Substitutions in a nanobody modelled against stage V sporulation protein G

The target was stage V sporulation protein G from Hydrogenoanaerobacterium, or possibly one domain of it. The modelled site lay mostly on strands and loops, with a helix at its edge.

Target sequence: MNIKVYSMHLCSSPLVKAIAAITINGKFAVNSIKVVQLDERLIVQMPSIENKQGIHHDLIHPVNEETRKQLEEVILTEYKNKTSGGKQNEQL

Starting nanobody: QVQLQESGGGLVQAGGSLRLSCVASGRISSSDIMVWFRQAPGKERKFVAAIYYDRLYYAESVKGRFTISRDNAKNTVHLQMNSLKPEDTAVYYCHSLPSSSIDEYWGKGTQVTVSS

A model of the two together, with the target as the first chain:
């Protein structure tokens, strides 16, 4: 499965560090994926919506461990590249 | 807005156990990231544990001793703390990251004190 990040916007929220969008096999786009920082660890939160009864429904999420790991690796690698390579060089 | 209320803290001897609860005022679901943080006197708030779907995350210092769990029917998250040590002494905070927004919600905290 071919997963590519096609956009990522950094956030100033304490724990939500970025909002990302990906393509799957160059054919489907998934928007509104969050990069979340838990202490030293980053994780990926998939998008959902809340219905009128207040019940959350996932729009899309991985259903197996291999796919989940692939999604995390691709997205978090892009986040780390975007924050480490350019912005870290501006500090002492 | 989601309001969070922690309970279950107290004074316990080293080696003892406590079970913390966090009750949310709104509906919580597996798609929400629920987190426990703690803050020792004079220190920064530190990550303890999180749950997201069936994925459990633990700080290295608590791995094997603490267990996070979620009861969606009761809008409650738990932290079972076993083999407590004096360095676990802190105010423990429940925190919610809903999947449907970028808003973040915090509880008021519950004190845990572990005597040696």
């Amino acid at each position: 499965m071919n997963i590519k990040v096609y956009s990522m916007h950094l956030c100033s929220s304490p724990l939500v560090k970025a909002i990302a969008a990906i393509t799957i096999n160059g054919k489907f786009a998934v928007n509104s994926i969050k990069v979340v920082q838990l202490d030293e660890r980053l994780i990926v939160q998939m998008p959902s919506i809340e219905n009128k009864q207040g019940i959350h429904h996932d729009l899309i999420h991985p259903v197996n461990e291999e796919t989940r790991k692939q999604l995390e690796e691709v997205i978090l690698t892009e986040y780390k590249n975007k924050t480490s390579g350019g912005k870290q060089n501006e500090q002492l | 807005q989601v309001q969070l209320q922690e309970s279950g803290g107290g004074l316990v001897q080293a080696g003892g156990s406590l079970r913390l609860s966090c009750v949310a005022s709104g509906r919580i679901s597996s798609s929400d990231i629920m987190v426990w943080f703690r803050q020792a006197p004079g220190k920064e708030r530190k990550f303890v544990a999180a749950i997201y779907y069936d994925r459990l995350y633990y700080a290295e210092s608590v791995k094997g001793r603490f267990t996070i769990s979620r009861d969606n029917a009761k809008n409650t998250v738990h932290l079972q703390m076993n083999s407590l040590k004096p360095e676990d002494t802190a105010v423990y905070y429940c925190h919610s990251l809903p999947s449907s927004s970028i808003d973040e919600y915090w509880g008021k905290g519950t004190q845990v004190t572990v005597s040696s």

Every structure here was computed, and every verdict on binding came from a prediction about the interface, not from a measurement. Each candidate was made from, and compared with, the template, meaning the best design up to that point. Numbering runs sequentially along each chain, without an antibody scheme. Nanobody residues are identified by position, while names such as L38 belong to the target. CDR1, CDR2 and CDR3 are the nanobody's variable loops.

1. The first candidate changed A to V at position 50 and R to D at position 55, both in CDR2. The alanine had touched target L38, while the arginine had formed a salt bridge with E65 and lain against the like-charged R68. The candidate came out behind in the prediction. Valine reached I43 as well, and aspartate paired with R68 but sat near the acidic E72, while framework position 37 lost L15. Reversing the charge may simply have traded one repulsion for another.

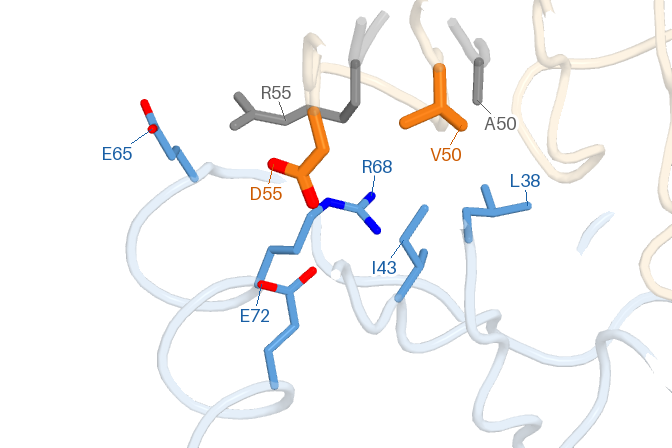
A to V at 50 and R to D at 55, with old side chains gray, new ones orange, and target L38, I43, E65, R68 and E72 blue. Only one of the repeated predictions is pictured each time, with dashes for its possible hydrogen bonds; the text counts only contacts that most of the models share.

2. Next came D to H at position 32 in CDR1 and Y to R at position 53 in CDR2. The aspartate had only grazed target Q45 and H56, and the tyrosine had hydrogen-bonded to D58. The calculation favored this pair, which became the template. Histidine packed against H56, while arginine formed a salt bridge with D58 and both touched and hydrogen-bonded to H61. Either improved pairing could have contributed.

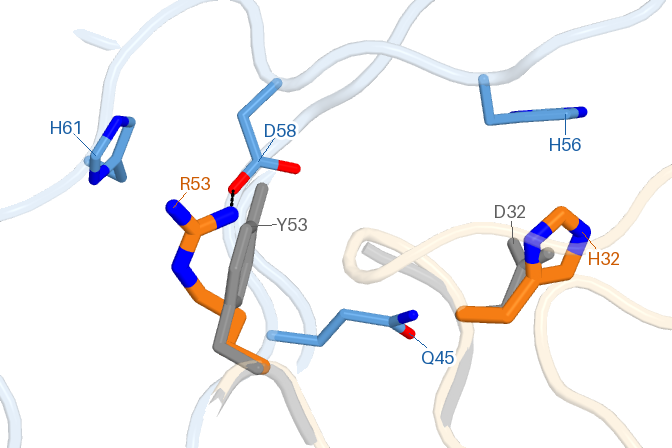
D to H at 32 and Y to R at 53, with target Q45, H56, D58 and H61.

3. This candidate combined Y to T at position 52 in CDR2 with R to A at position 55. The tyrosine had rested on target Q45 and hydrogen-bonded to the M46 backbone, and the arginine had met E65 and R68. It fell far behind in the prediction. Threonine hardly reached I43, and alanine held no lasting contact. Both were probably too short to replace what was lost.

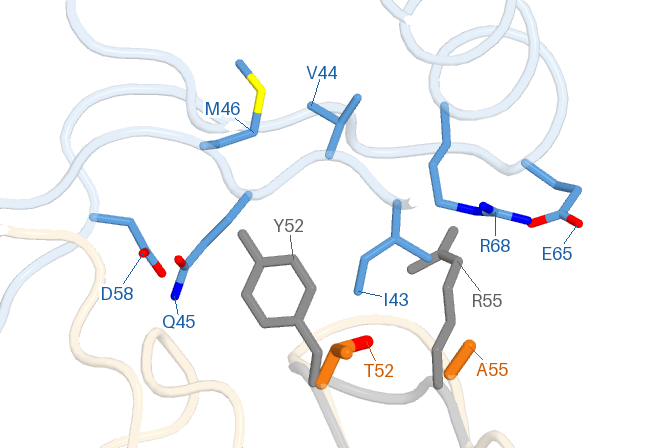
Y to T at 52 and R to A at 55, with target I43, Q45, M46, E65 and R68.

4. S to N at position 29 in CDR1 accompanied L to W at position 97 in CDR3. The serine had hydrogen-bonded to the backbone of target H56, and the leucine had touched L15, V16 and V36, with a backbone hydrogen bond to Q45. The calculation strongly disfavored the result. Both hydrogen bonds survived, but tryptophan lost V36. Its large ring may have fitted this hydrophobic patch poorly.

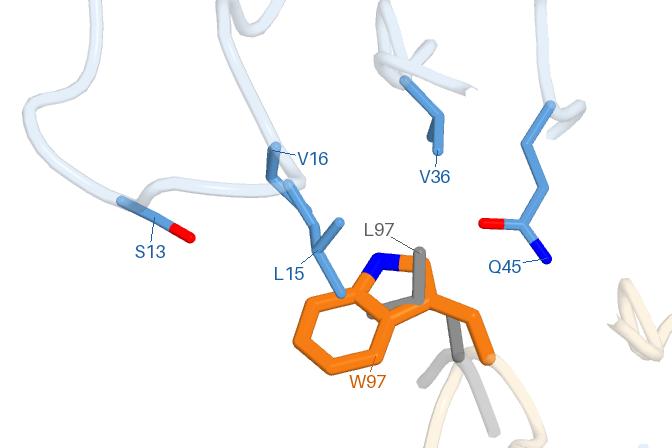
L to W at 97, with target L15, V16, V36 and Q45.

5. Y to I at position 52 was tested alone, replacing the ring that lay on target Q45 and bonded to the M46 backbone. The candidate came out far behind, and the prediction gave no reliable binding arrangement. With no new contacts to inspect, the likely explanation was that isoleucine lacked both the reach and the hydroxyl of tyrosine.

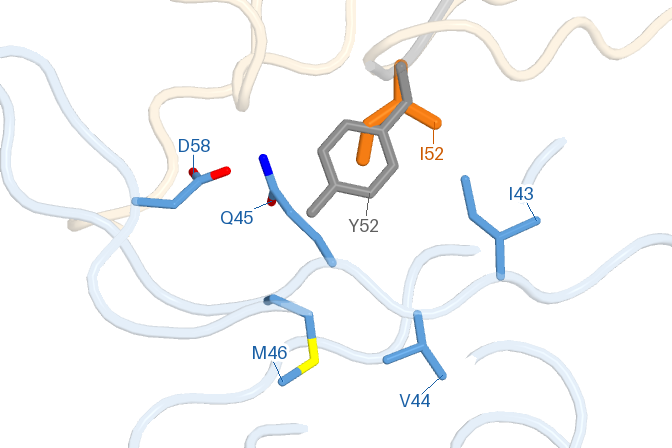
Y to I at 52, with target I43, Q45 and M46.

6. The substitutions were Y to F at position 57 in CDR2 and S to A at position 99 in CDR3. The tyrosine had covered target L38, R41 and I43, whereas the serine had no stable partner in this template. The candidate came out ahead in the prediction and was carried forward. Phenylalanine kept the same neighbors, suggesting that the hydroxyl was dispensable. Alanine touched Q45 and made a backbone hydrogen bond to K34. Nearby, the arginine at position 55 switched its salt bridge from E65 to E72.

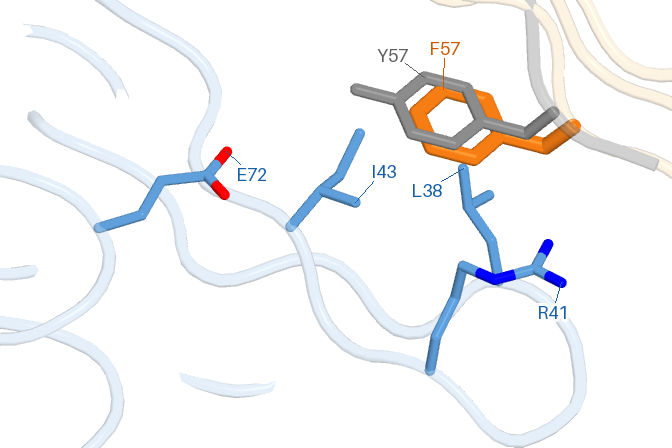
Y to F at 57, with target L38, R41, I43 and E72.

7. R to Y at position 27 in CDR1 was paired with P to K at position 98 in CDR3. The arginine had lain against target G54 and I55, and the proline's backbone had hydrogen-bonded to K34. The pair was disfavored by the calculation. Tyrosine retained the old contacts, while lysine gained a salt bridge with E50 and touched H56, but no longer bonded to K34. Proline's rigidity may have been worth more than the added charge pair.

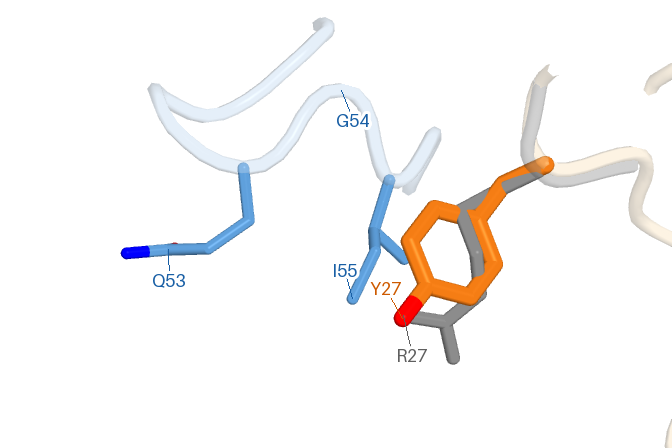
R to Y at 27, with target Q53, G54 and I55.

8. A single substitution, R to F at position 53, replaced the arginine that engaged target D58 and H61. The prediction put this candidate far behind. Phenylalanine only brushed those residues. Because it can neither pair with a carboxylate nor donate a side-chain hydrogen bond, the result suggested that this spot needed a polar partner.

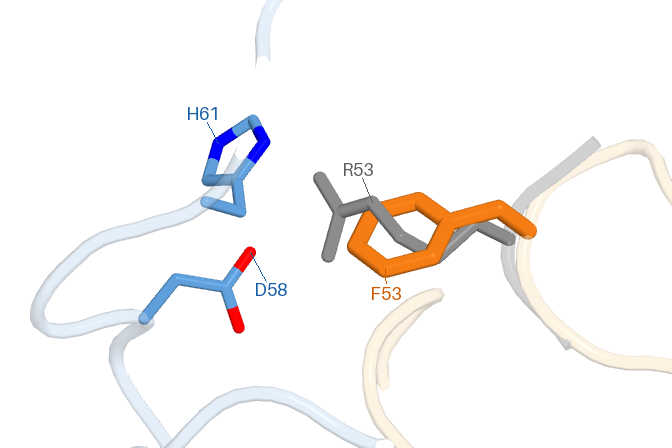
R to F at 53, with target D58 and H61.

9. F to S at position 57 changed the residue spanning target L38, R41 and I43. It was heavily disfavored by the calculation. Serine made only a glancing contact with R41, and position 33 lost its contact with L38. A small polar side chain probably left uncovered a largely nonpolar surface that both tyrosine and phenylalanine had filled.

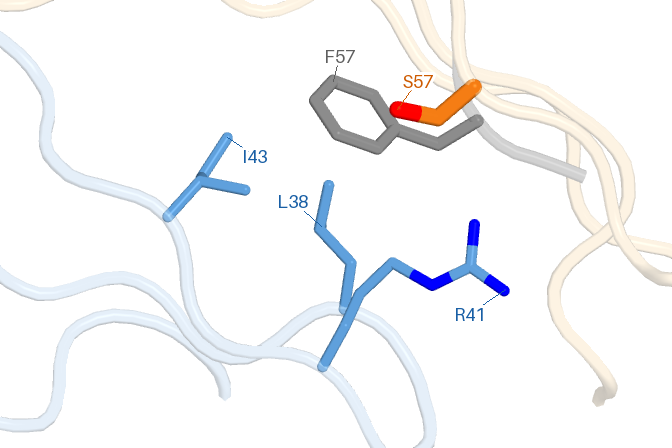
F to S at 57, with target L38, R41 and I43.

10. This candidate carried S to F at position 29 and R to Y at position 55. The serine had been only just touching target H56, and the arginine had lain along R68 while pairing with E72. It finished far behind in the prediction. Phenylalanine settled against H56, but the histidine at position 32 lost that contact. Tyrosine still touched R68 without the E72 salt bridge. Either disruption might have been costly.

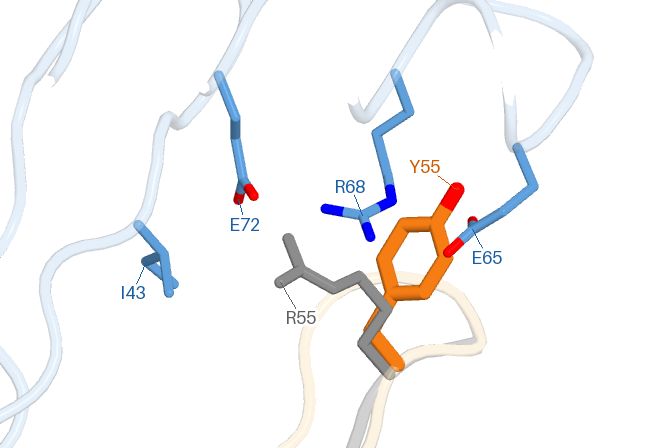
R to Y at 55, with target I43, E65, R68 and E72.

11. S to T at position 101 in CDR3 altered a residue whose backbone hydrogen-bonded to target K34. The calculation favored the substitution, and it joined the template. The same bond remained, so the contacts did not explain the gain. Threonine's branched side chain may have steadied an extended backbone shape.

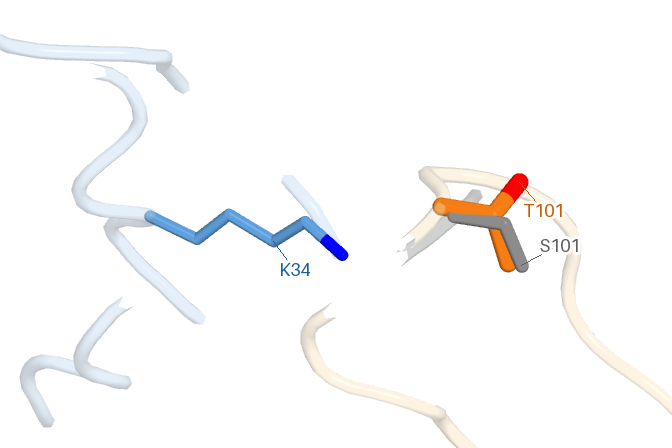
S to T at 101, with target K34.

12. S to D at position 30 in CDR1 came with A to V at position 99. The serine had no regular target contact, while the alanine had touched Q45 and bonded to K34 through its backbone. The prediction placed the candidate far behind. Aspartate found no partner either. Valine added P47 and S48, but position 33 lost I43, position 100 lost I49, and position 104 lost its bond to the V16 backbone. The extra bulk may have displaced CDR3.

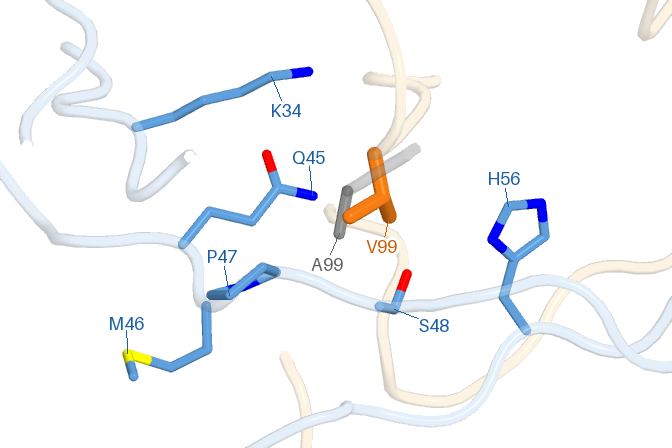
A to V at 99, with target K34, Q45, P47 and S48.

13. Here A to R at position 50 was combined with R to Y at position 55. The alanine had sat against target L38, and the arginine had met R68 and E72. The calculation strongly disfavored the candidate and yielded no trustworthy arrangement of the complex. A long, charged residue beside L38 plausibly fitted badly, although the removal of the E72 salt bridge could also have mattered.

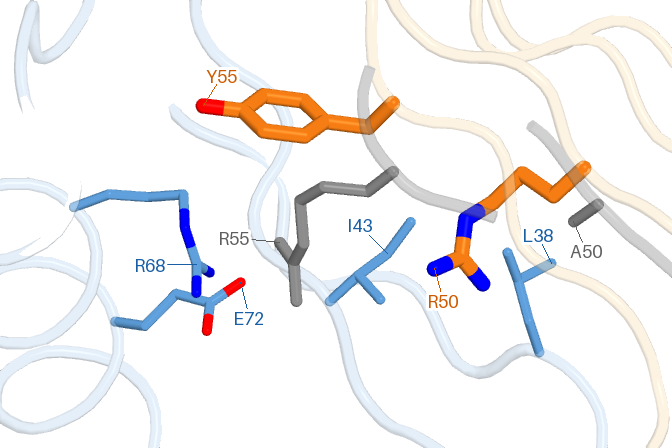
A to R at 50 and R to Y at 55, with target L38, I43, R68 and E72.

14. Y to Q at position 52 and F to I at position 57 replaced two CDR2 rings. The tyrosine had contacted target I43, Q45 and the M46 backbone, and the phenylalanine had covered L38, R41 and I43. This candidate came out far behind in the prediction. Glutamine bonded to the V44 backbone but lost the tyrosine's packing, and isoleucine no longer reached L38. Broad aromatic faces seemed better suited to this surface.

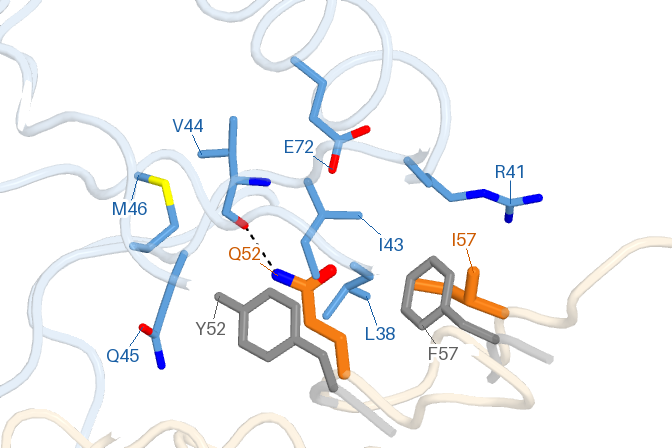
Y to Q at 52 and F to I at 57, with target L38, R41, I43, V44, Q45 and M46.

15. The candidate introduced I to V at position 33 in CDR1 and L to V at position 97. The isoleucine had touched target V36, L38, I43 and Q45, and the leucine had touched V36, with a backbone bond to Q45. It came out ahead in the prediction and became the template. Position 33 now touched only Q45. Position 97 kept its bond and packed against L15, as did position 35. Smaller side chains may have let the surfaces settle together, though neither substitution could be credited alone.

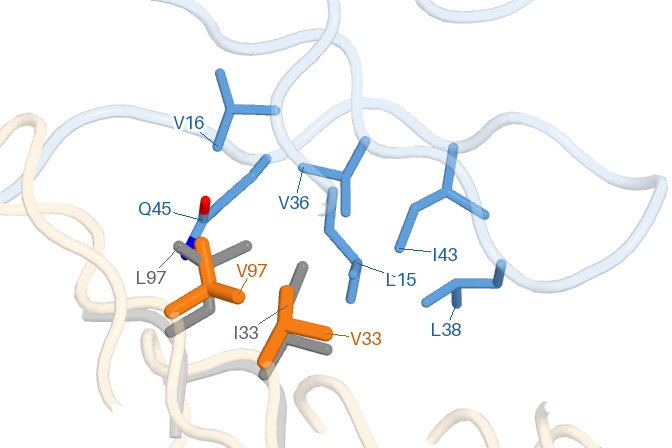
I to V at 33 and L to V at 97, with target L15, V36, L38, I43 and Q45.

16. P to T at position 98 and T to D at position 101 changed residues whose backbones both hydrogen-bonded to target K34. The calculation weighed heavily against them. Those bonds persisted, but position 35 lost L15, position 99 lost Q45, and position 100 lost I49. Aspartate formed no salt bridge with K34. The original side chains may have mattered mainly by shaping the loop.

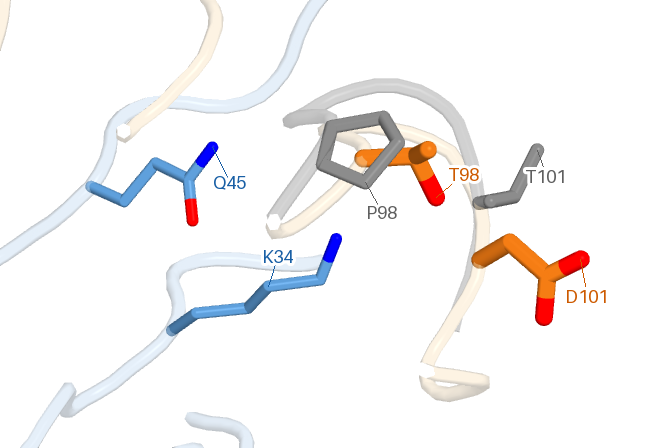
P to T at 98 and T to D at 101, with target K34 and Q45.

17. R to S at position 55 was joined by I to V at position 102 in CDR3. The arginine had paired with target E72 and lain against R68, with R41 close by, and the isoleucine had touched I19. The candidate ended far behind in the prediction. Valine still touched I19, whereas serine had no persistent contact. Losing the arginine's reach and salt bridge was the more visible cost, and probably outweighed any relief from nearby positive charges.

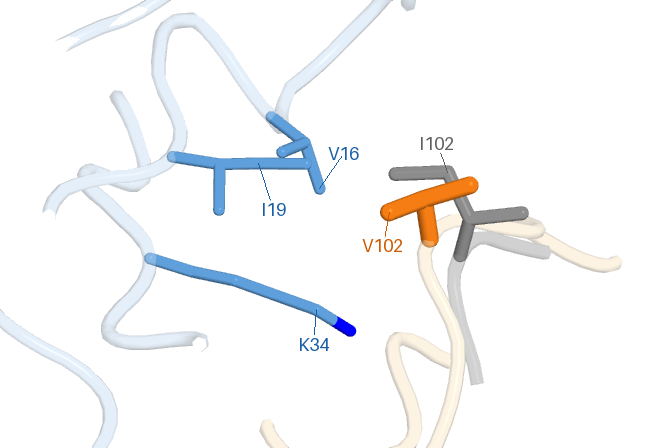
I to V at 102, with target V16, I19 and K34.

18. Y to F at position 52 was combined with V to L at position 97. The tyrosine had packed on target I43 and Q45 and bonded to the M46 backbone, while the valine had touched L15 and bonded to Q45. The calculation disfavored the pair. Phenylalanine kept the packing but lost the hydrogen bond. Leucine reached more of the target, including V16 and V36, yet position 33 lost Q45 and position 53 lost its packing on H61. The missing hydroxyl, the added bulk or both could have been responsible.

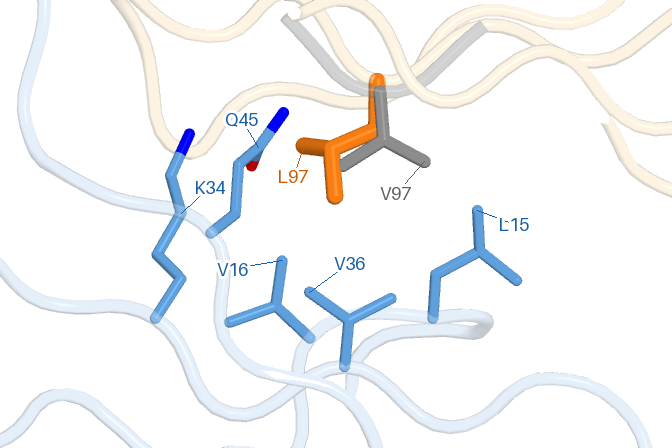
V to L at 97, with target L15, V16, V36 and Q45.

The best design overall was candidate 15, which came out far ahead of the starting nanobody in the prediction, with a confidently modelled interface. It carried D to H at position 32, I to V at 33, Y to R at 53, Y to F at 57, L to V at 97, S to A at 99 and S to T at 101.

Final nanobody: QVQLQESGGGLVQAGGSLRLSCVASGRISSSHVMVWFRQAPGKERKFVAAIYRDRLFYAESVKGRFTISRDNAKNTVHLQMNSLKPEDTAVYYCHSVPASTIDEYWGKGTQVTVSS

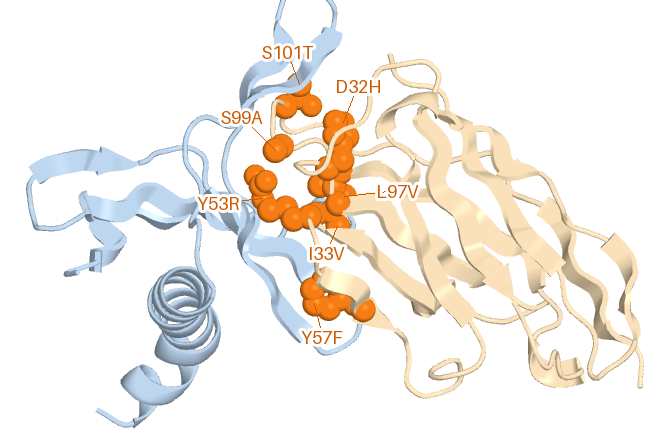
The whole final complex, with the target pale blue, the nanobody pale orange, and side chains that differ from the start as orange spheres.

In CDR2, the predictions favored tyrosine at position 52 against target Q45 and the M46 backbone, arginine at 53 beside D58 and H61, and an aromatic ring at 57 over L38, R41 and I43. Single substitutions supported each of these. They also favored keeping alanine at 50 and arginine at 55, although those positions were only changed alongside others.

In CDR3, the predictions favored compact residues along the target's K34 and Q45, where backbone hydrogen bonds carried much of the contact: valine at 97, proline at 98, alanine at 99 and threonine at 101. Only the threonine was tested alone. Histidine at 32 and valine at 33 contributed contacts from CDR1, while positions 35, 37, 95, 97 and 104 surrounded target L15.

The calculations argued against giving up the rings at 52 and 57, putting a nonpolar residue opposite D58, removing the arginine at 55, or adding bulk at 50, 97 and 99. Extra contacts at one position often came with losses elsewhere, and the predictions favored a close overall fit over simply touching more of the target.